Side-chain changes in a nanobody against a Methanocorpusculum adenylyltransferase

The target is a protein adenylyltransferase from Methanocorpusculum sp., or possibly one domain of it: MRDHVLSLLAEHIQEIRTRFGIDTLQLFGSVSRGEDTPLSDIDLLYTFQPGALSLEHVAGLEDYLEDLFERRVDLVSRKWINPYFRDTVLREAISV

The starting binder is a 121-residue nanobody: QVQLQESGGGLVQAGGSLRLSCAASGRTFTIYSAGWFRQAPGTEREFVAAIKWKSETIYYADSVKGRFTISIDKAKNTVYLQMNSLKPEDTAVYYCAANIRAVGGPLKLYWGQGTQVTVSS

Predicted complex (target, then binder):
């Protein structure tokens, strides 16, 4: 599951960056740990390109990815990671 | 709001077959993917099979490949699991799960209540 998710993200990363103003995208959670199923949520950390912050961009990206993967996608701002979970999330994160 | 209902479980001898069904019902919704999990007493729930609704891409756990077949009826919002060449180790409660977006809501994973499958030797 993990390698397939990463491969599809890599295939689409240029469109994701240009269409939604994304600078970086990282996979974390059960998929990054190899503990997912085909129905599990996909957890992603993102940052915006300078000046590209937009709620429309985040909502648009979520819809795009959920259509692509046909499963729930949780987008988390790297800047706003819950401090309680921050070390765990960053340790397992995989850059796209 | 959206409910999943399994049916088709029961007792069968080793080498036999069963067909499970899981129908989604409720107000207007869209199914994105669906699948089957199972859990035997004293074990963790394990993945069995899944299918993506639009692409119809299919996934199987290695332990069931070649014996189980997942399929869907889009018009009935129903997913099926045809289980052939059943073994005693297939004995478990089988759960339907589906990623569904109800109108106005988030996409989320819904679960059925489970149906018992018992394979005797």
């Amino acid at each position: 599951m993990r390698d397939h998710v990463l491969s599809l993200l890599a295939e689409h990363i240029q469109e994701i960056r240009t269409r939604f103003g994304i600078d970086t995208l990282q996979l974390f959670g059960s998929v990054s740990r190899g503990e997912d199923t085909p129905l599990s949520d996909i957890d992603l950390l993102y940052t915006f390109q300078p000046g590209a912050l937009s709620l429309e961009h985040v909502a648009g990206l979520e819809d795009y990815l959920e259509d692509l993967f046909e499963r729930r996608v949780d987008l988390v701002s790297r800047k706003w990671i819950n401090p309680y979970f921050r070390d765990t999330v960053l340790r397992e994160a995989i850059s796209v | 709001q959206v409910q999943l209902q399994e049916s088709g479980g029961g007792l069968v001898q080793a080498g036999g077959s069963l067909r499970l069904s899981c129908a989604a019902s409720g107000r207007t919704f869209t199914i994105y993917s669906a699948g089957w999990f199972r859990q035997a007493p004293g074990t963790e729930r394990e993945f069995v099979a899944a299918i993506k609704w639009k692409s119809e891409t299919i996934y199987y756990a290695d332990s069931v490949k070649g014996r189980f077949t997942i399929s869907i009826d889009k018009a009935k919002n129903t997913v099926y699991l045809q289980m052939n060449s059943l073994k005693p180790e297939d004995t478990a409660v089988y759960y339907c799960a589906a990623n569904i977006r109800a109108v106005g809501g988030p996409l989320k994973l819904y679960w059925g209540q489970g149906t018992q499958v018992t394979v005797s030797s």

The site combines the target's Met1, a loop holding Thr37, Pro38 and Leu39, an acidic helix around Glu66, and the following loop with Glu70, Arg71 and Arg72. The nanobody meets it with all three CDRs and the framework residues Phe37 and Phe47. Numbering runs sequentially along each chain, not by an antibody scheme.

All structures and outcomes here are computed predictions, untested by experiment. Each variant is made from, and compared with, the best design so far, called the parent.

1. L109H, in CDR3, is predicted to impair binding. The parent's Leu109 rests against the target's Leu39, whereas the histidine variant cannot be placed reliably on the target. A polar ring is probably a poor partner for that hydrophobic side chain.

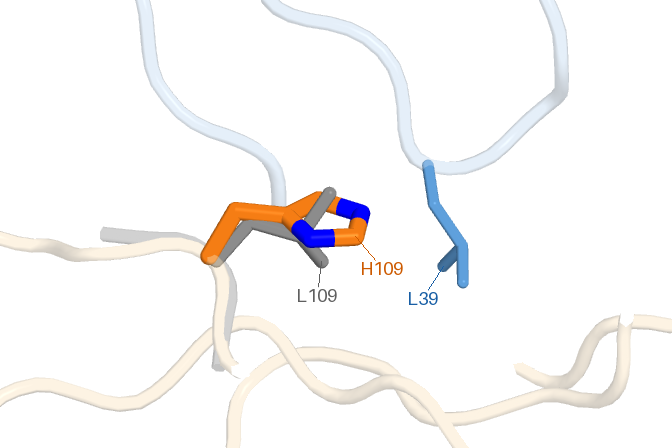
L109H overlaid on the parent's pose near target Leu39, with the old side chain gray, the new one orange and target residues blue. Throughout, dashed lines are the polar contacts of just the one model drawn; a bond that most other predictions lack is treated as absent in the text.

2. R101N, also in CDR3, is disfavored by the calculation. The binder's Arg101 forms a salt bridge with target Glu66. Asparagine is shorter and uncharged, so it cannot replace that pairing, and the binding mode becomes uncertain.

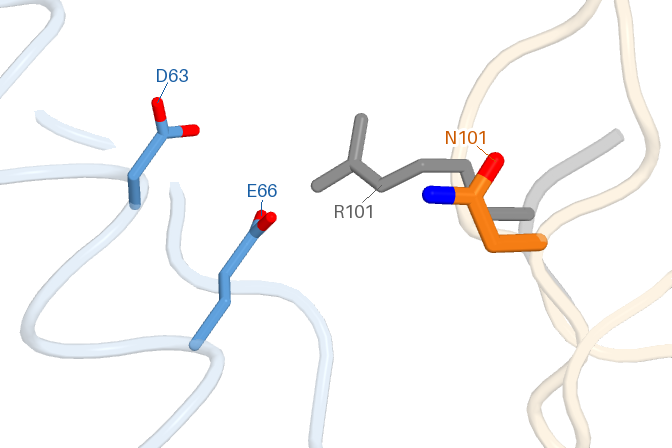
R101N beside target Asp63 and Glu66.

3. S33T, in CDR1, is predicted to be deleterious. The binder's Ser33 hydrogen-bonds to the backbone of target Glu70. Threonine keeps a hydroxyl yet yields no dependable pose, which suggests there is little room for its extra methyl group.

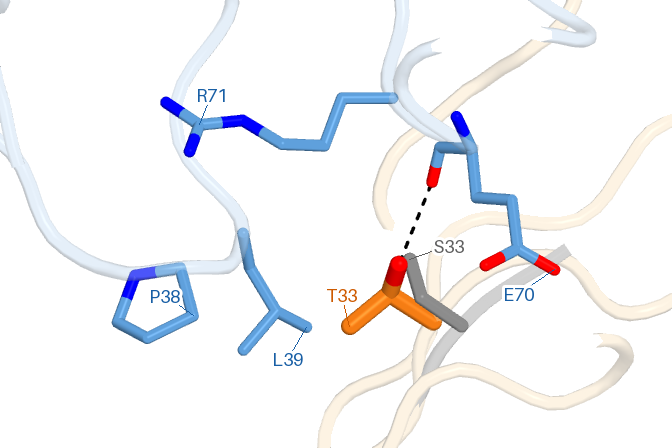
S33T with target Pro38, Leu39, Glu70 and Arg71.

4. S33N/K52R is predicted to weaken binding. Besides replacing Ser33, it alters CDR2, where Lys52 hydrogen-bonds to the target's Phe69 backbone and lies against its Glu70. Both new side chains are larger and may crowd this loop, but the unresolved pose cannot be blamed on either alone.

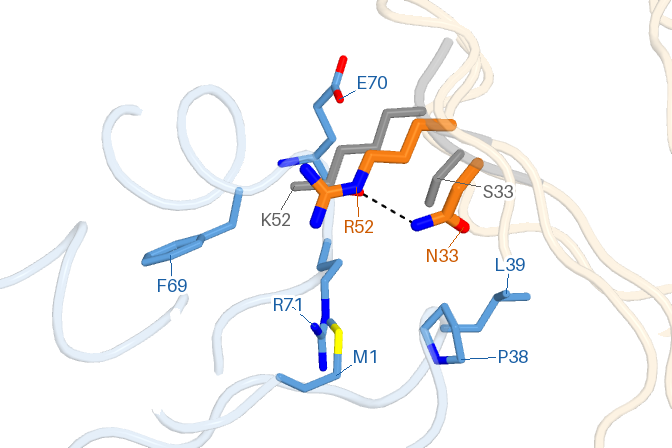
S33N/K52R with target Met1, Pro38, Leu39 and Phe69 through Arg71.

5. P106K/K108Y, in CDR3, is predicted to improve binding, and this variant becomes the parent. Pro106 grazed the target's Arg72, while Lys108 had no stable contact. Now Lys106 has none and Tyr108 does the grazing. Elsewhere, the binder's Tyr32 gains a hydrogen bond to target Asp67. An aromatic ring may suit the neighborhood of an arginine better than a lysine does, or the loop may settle differently, but the two changes are not tested separately.

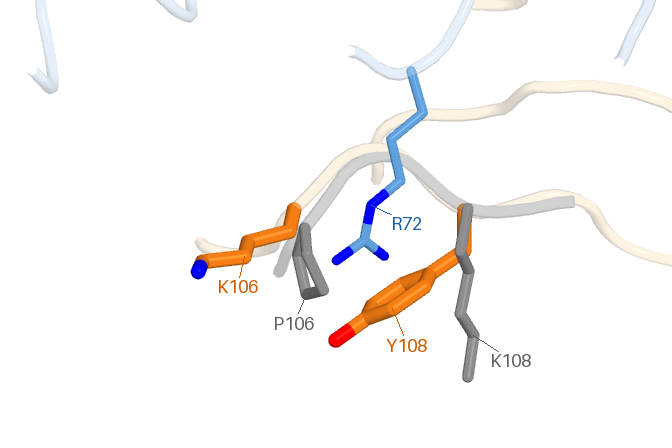
P106K/K108Y near target Arg72.

6. R101K is predicted to be neutral, so the parent stays. In this parent, Arg101 forms salt bridges with both Asp63 and Glu66 of the target. Lysine keeps only the one to Asp63, and the binder's Lys106 comes near the similarly charged target Arg72. Set beside the asparagine result, this suggests that a long, positive side chain matters more than the exact pairing.

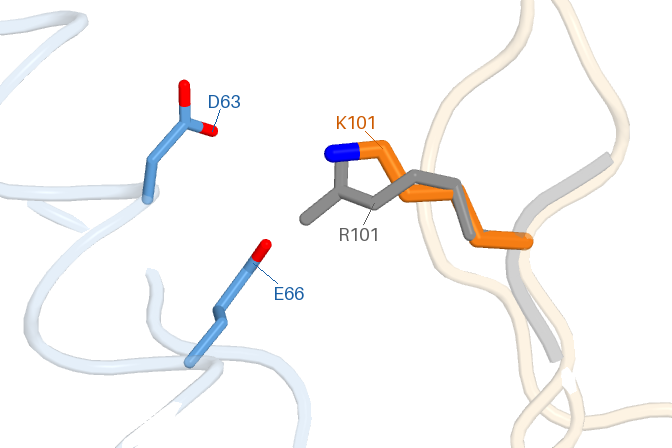
R101K beside target Asp63 and Glu66.

7. S33V is strongly disfavored by the calculation. Valine lacks the hydroxyl that Ser33 offers to the target's Glu70 backbone, and no reliable complex emerges. It also branches as threonine does, so crowding may compound the missing hydrogen bond.

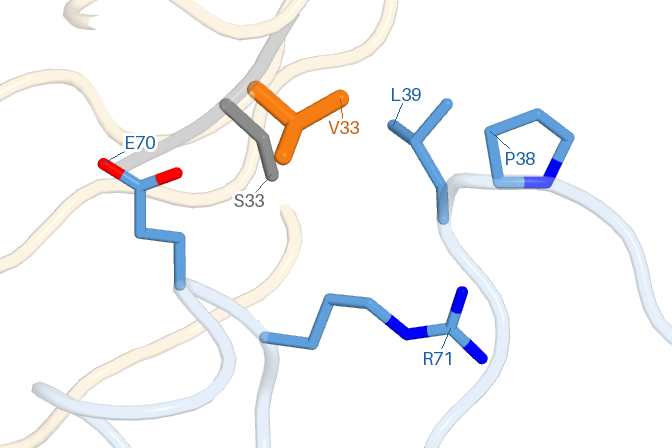
S33V with target Pro38, Leu39, Glu70 and Arg71.

8. Y32D, in CDR1, is predicted to impair binding severely. The parent's Tyr32 lies against target Glu66 and Glu70 and hydrogen-bonds to target Asp67. Aspartate removes the ring and brings a negative charge to this acidic patch, a likely reason why the pose is no longer well defined.

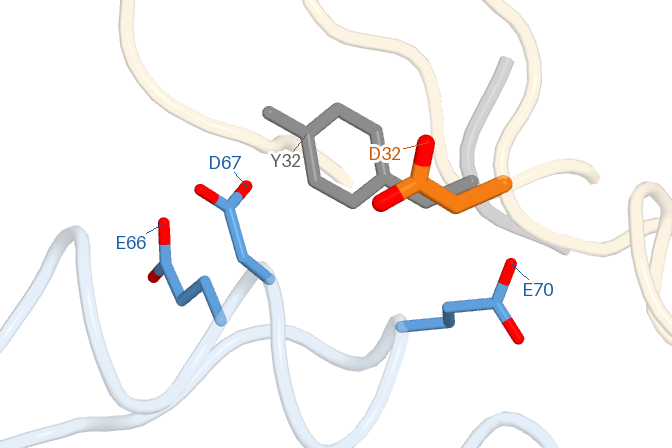
Y32D with target Glu66, Asp67 and Glu70.

9. Y108E is predicted to be highly deleterious. The binder's Tyr108 only brushes target Arg72, and glutamate might seem a natural partner for arginine, yet the variant finds no convincing placement. So light a contact does not explain the loss; the ring may help shape CDR3, or the acidic target may repel added negative charge.

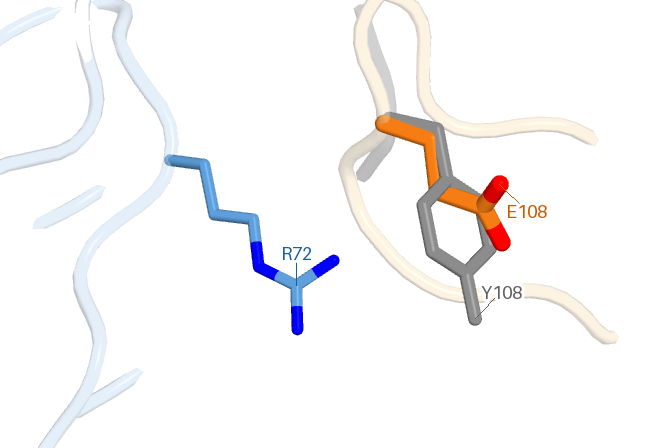
Y108E overlaid on the parent's pose near target Arg72.

10. S33Y/W53R is predicted to weaken binding greatly. Both binder positions hydrogen-bond to target Glu70 in the parent, Trp53 through its own backbone, and the variant has no trustworthy pose. Tyrosine is probably too bulky for position 33, although losing the CDR2 tryptophan may also contribute.

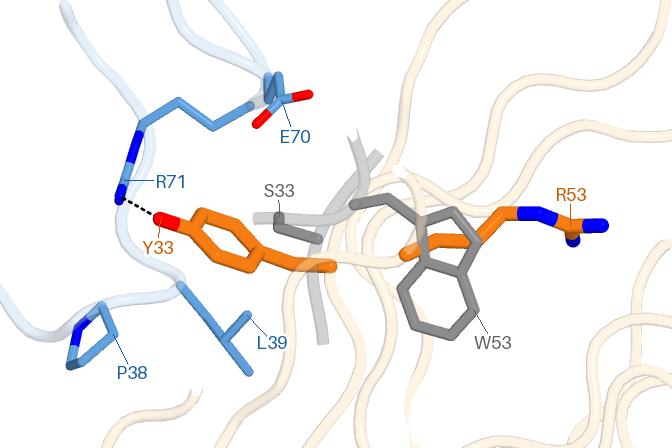
S33Y/W53R with target Pro38, Leu39, Glu70 and Arg71.

11. S33E/K52R is heavily disfavored by the calculation. Here the parent's Lys52 hydrogen-bonds to the target backbone at Pro38 and Phe69 and lies against target Glu70 and Arg71, despite sharing the latter's charge. Arginine keeps that charge and adds bulk, while glutamate puts a longer, acidic group in Ser33's place by target Glu70. Either could account for the uncertain placement.

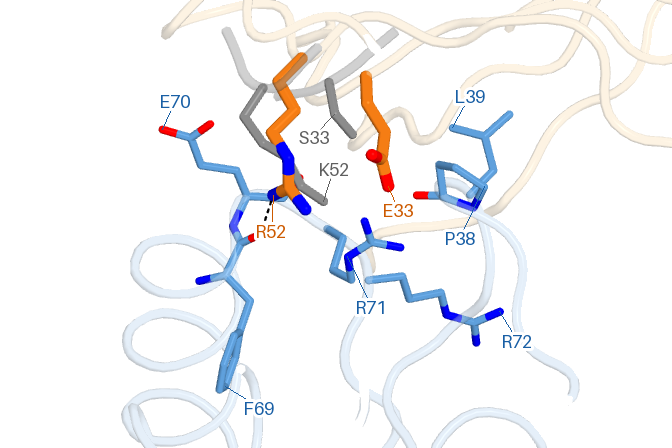
S33E/K52R with target Pro38, Leu39 and Phe69 through Arg72.

12. A34L/R101K is predicted to leave binding about the same and is not carried forward. In CDR1, Leu34 skims target Leu39 just as alanine did. Lys101 again pairs only with target Asp63, the binder's Lys106 approaches target Arg72, and its Lys52 stops packing against target Arg71. Since R101K alone is also neutral, the leucine appears tolerated without adding anything.

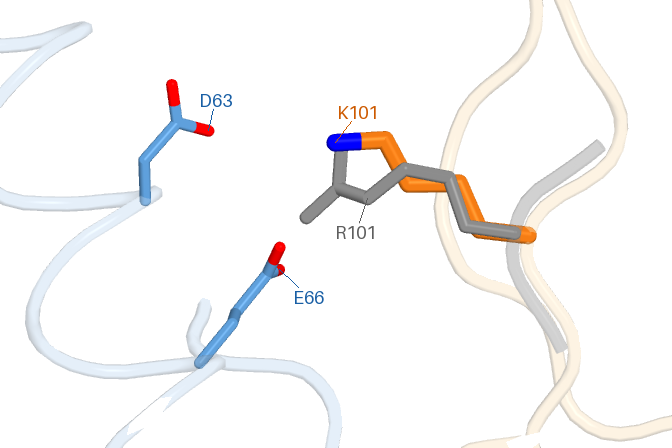
R101K beside target Asp63 and Glu66.

13. A34V/Y59E is predicted to impair binding sharply. The binder's Ala34 has only a marginal contact with target Leu39, while Tyr59 in CDR2 covers target Pro38. The variant cannot be positioned with confidence. Trading an aromatic ring on proline for a carboxylate is a plausible cause, but valine's share is unknown.

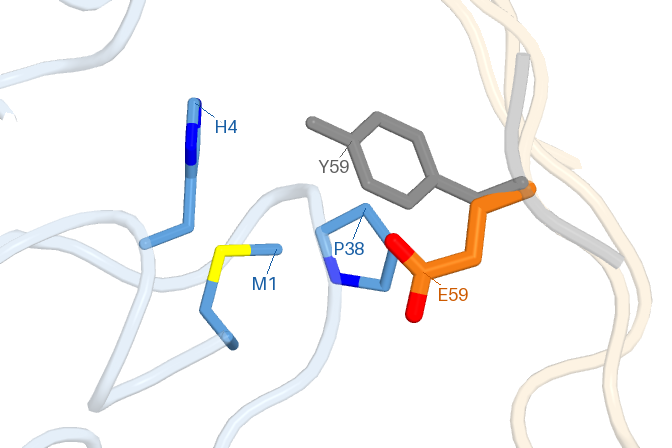
Y59E with target Met1, His4 and Pro38.

14. T57I, in CDR2, is predicted to be beneficial, giving a new parent. Neither threonine nor isoleucine makes lasting contact with the target, so the contacts do not explain the gain. An indirect effect on the shape of CDR2 is possible.

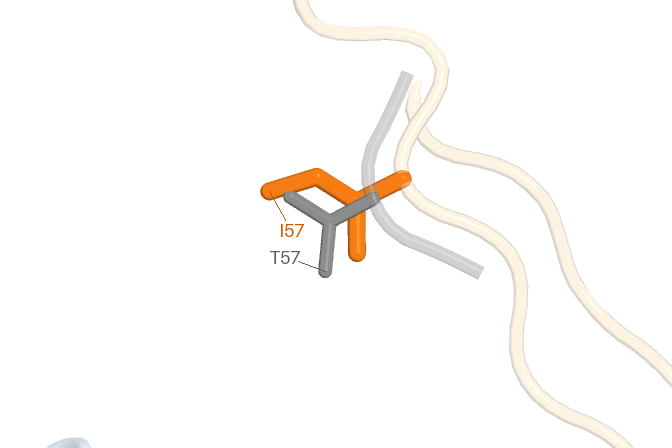
T57I, with no target residue close enough to be drawn.

15. A34P is disfavored by the calculation. Proline retains the faint contact with target Leu39, but the binder's Phe37 and Ala50 lose their packing on that leucine, and its Tyr32 loses target Glu66. Because leucine seems tolerated at position 34, proline's backbone constraint is a likelier cause than its size.

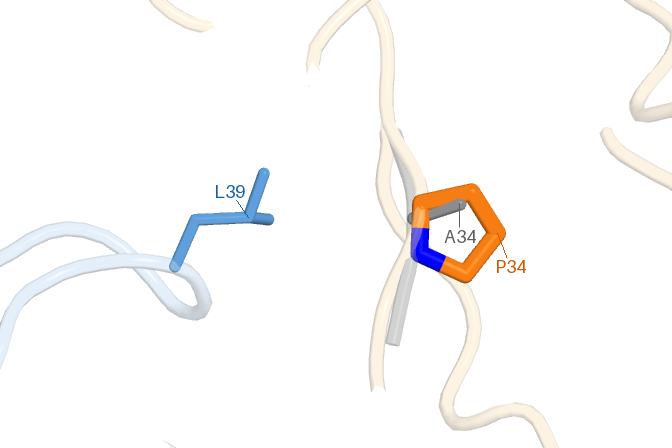
A34P near target Leu39.

16. S55K, in CDR2, is predicted to weaken binding. The parent's Ser55 hydrogen-bonds to target Glu70 through both its backbone and its hydroxyl. Lysine makes only glancing contact with target Leu68 and Glu70. An opposite charge apparently cannot make up for short, well-placed hydrogen bonds.

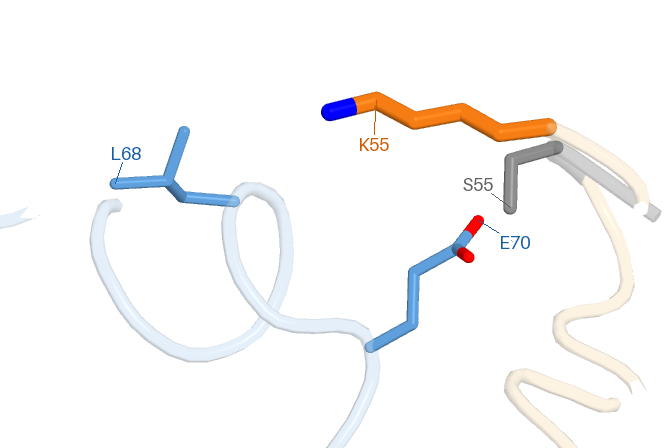
S55K near target Leu68 and Glu70.

17. S55D is predicted to be deleterious. Aspartate replaces the same hydrogen bonds with a negative charge next to target Glu70. The binder's Tyr32 and Lys52 also lose their packing on target Glu66 and Arg71, respectively. With both charges disfavored, this position seems to call for a small, neutral hydrogen-bond donor.

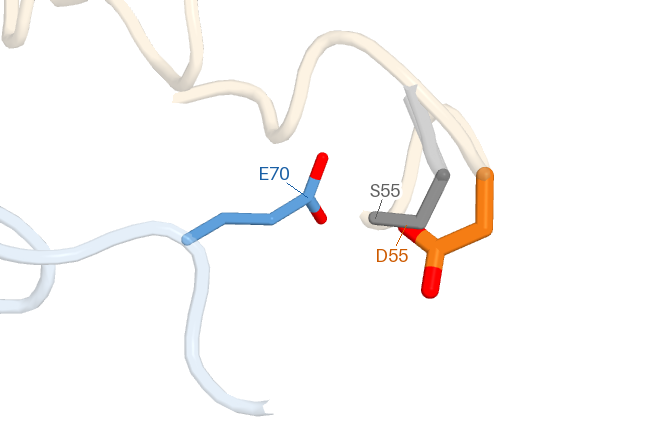
S55D near target Glu70.

18. A50S, in CDR2, is predicted to impair binding. The binder's Ala50 nestles against target Pro38 and Leu39, whereas serine touches only the leucine. The hydrogen bond from binder Tyr32 to target Asp67 also disappears. Even one hydroxyl seems unwelcome on this nonpolar patch.

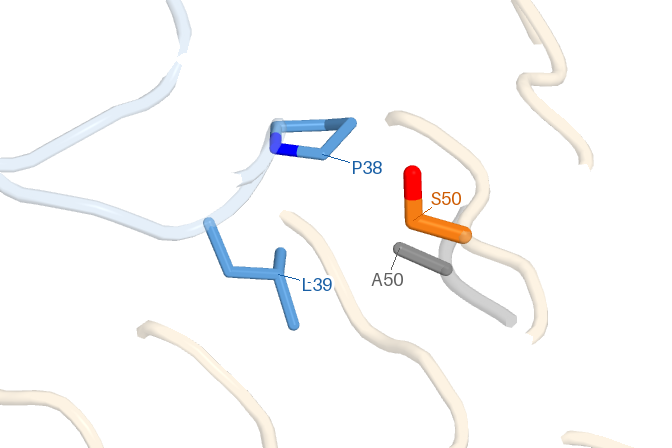
A50S beside target Pro38 and Leu39.

19. K52G is predicted to strengthen binding and is kept. The binder's Lys52 hydrogen-bonded to the target's Pro38 backbone and pressed against target Glu70 and Arg71, while glycine merely grazes Glu70. Relief from crowding, or from repulsion by Arg71, may outweigh the lost contacts. That reading fits both K52R variants, though neither isolates the arginine.

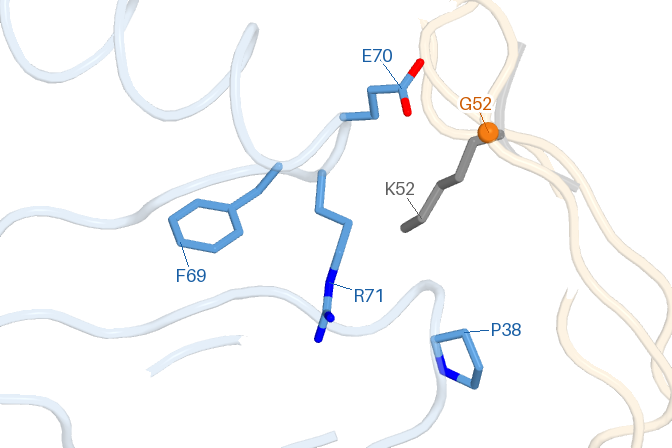
K52G with target Pro38, Phe69, Glu70 and Arg71.

The best design overall carries K52G/T57I/P106K/K108Y. It is strongly favored over the start by the calculation, and its interface is modelled with confidence: QVQLQESGGGLVQAGGSLRLSCAASGRTFTIYSAGWFRQAPGTEREFVAAIGWKSEIIYYADSVKGRFTISIDKAKNTVYLQMNSLKPEDTAVYYCAANIRAVGGKLYLYWGQGTQVTVSS

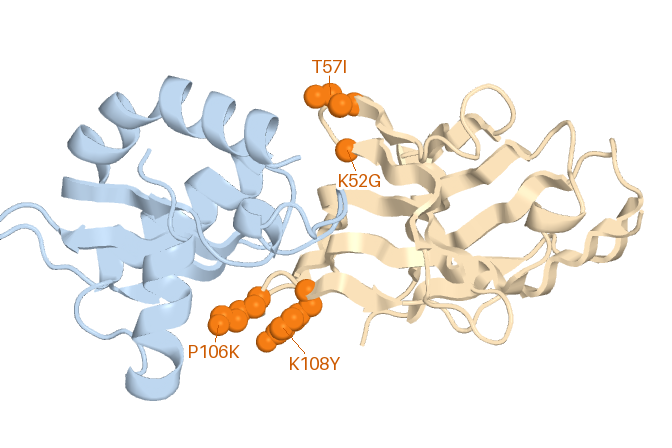
The final complex, with the target pale blue, the binder pale orange and the side chains that differ from the start as orange spheres.

Against this target, the predictions favor a close fit around its Glu70. The binder supplies this with small serines at 33 and 55, backbone hydrogen bonds from residues 53 to 55, and the ring of Tyr32, which also covers target Glu66. Glycine is preferred to lysine at binder position 52, close to target Arg71.

On the target's Thr37 to Leu39 loop, the favored design presents a largely nonpolar face of Phe37, Phe47, Ala50, Tyr59 and Leu109, with a hydrogen bond from Asn99 to the backbone. For target Asp63 and Glu66, the predictions favor arginine or lysine at binder position 101. The binder's Leu107 and Tyr108 cover target Arg72, and Ile57 is favored without touching the target.

The calculation disfavors anything larger than serine at binder position 33, either charge at 55, acidic residues at 32 or 108, polar replacements at 50 or 109, proline at 34, and loss of the positive charge at 101.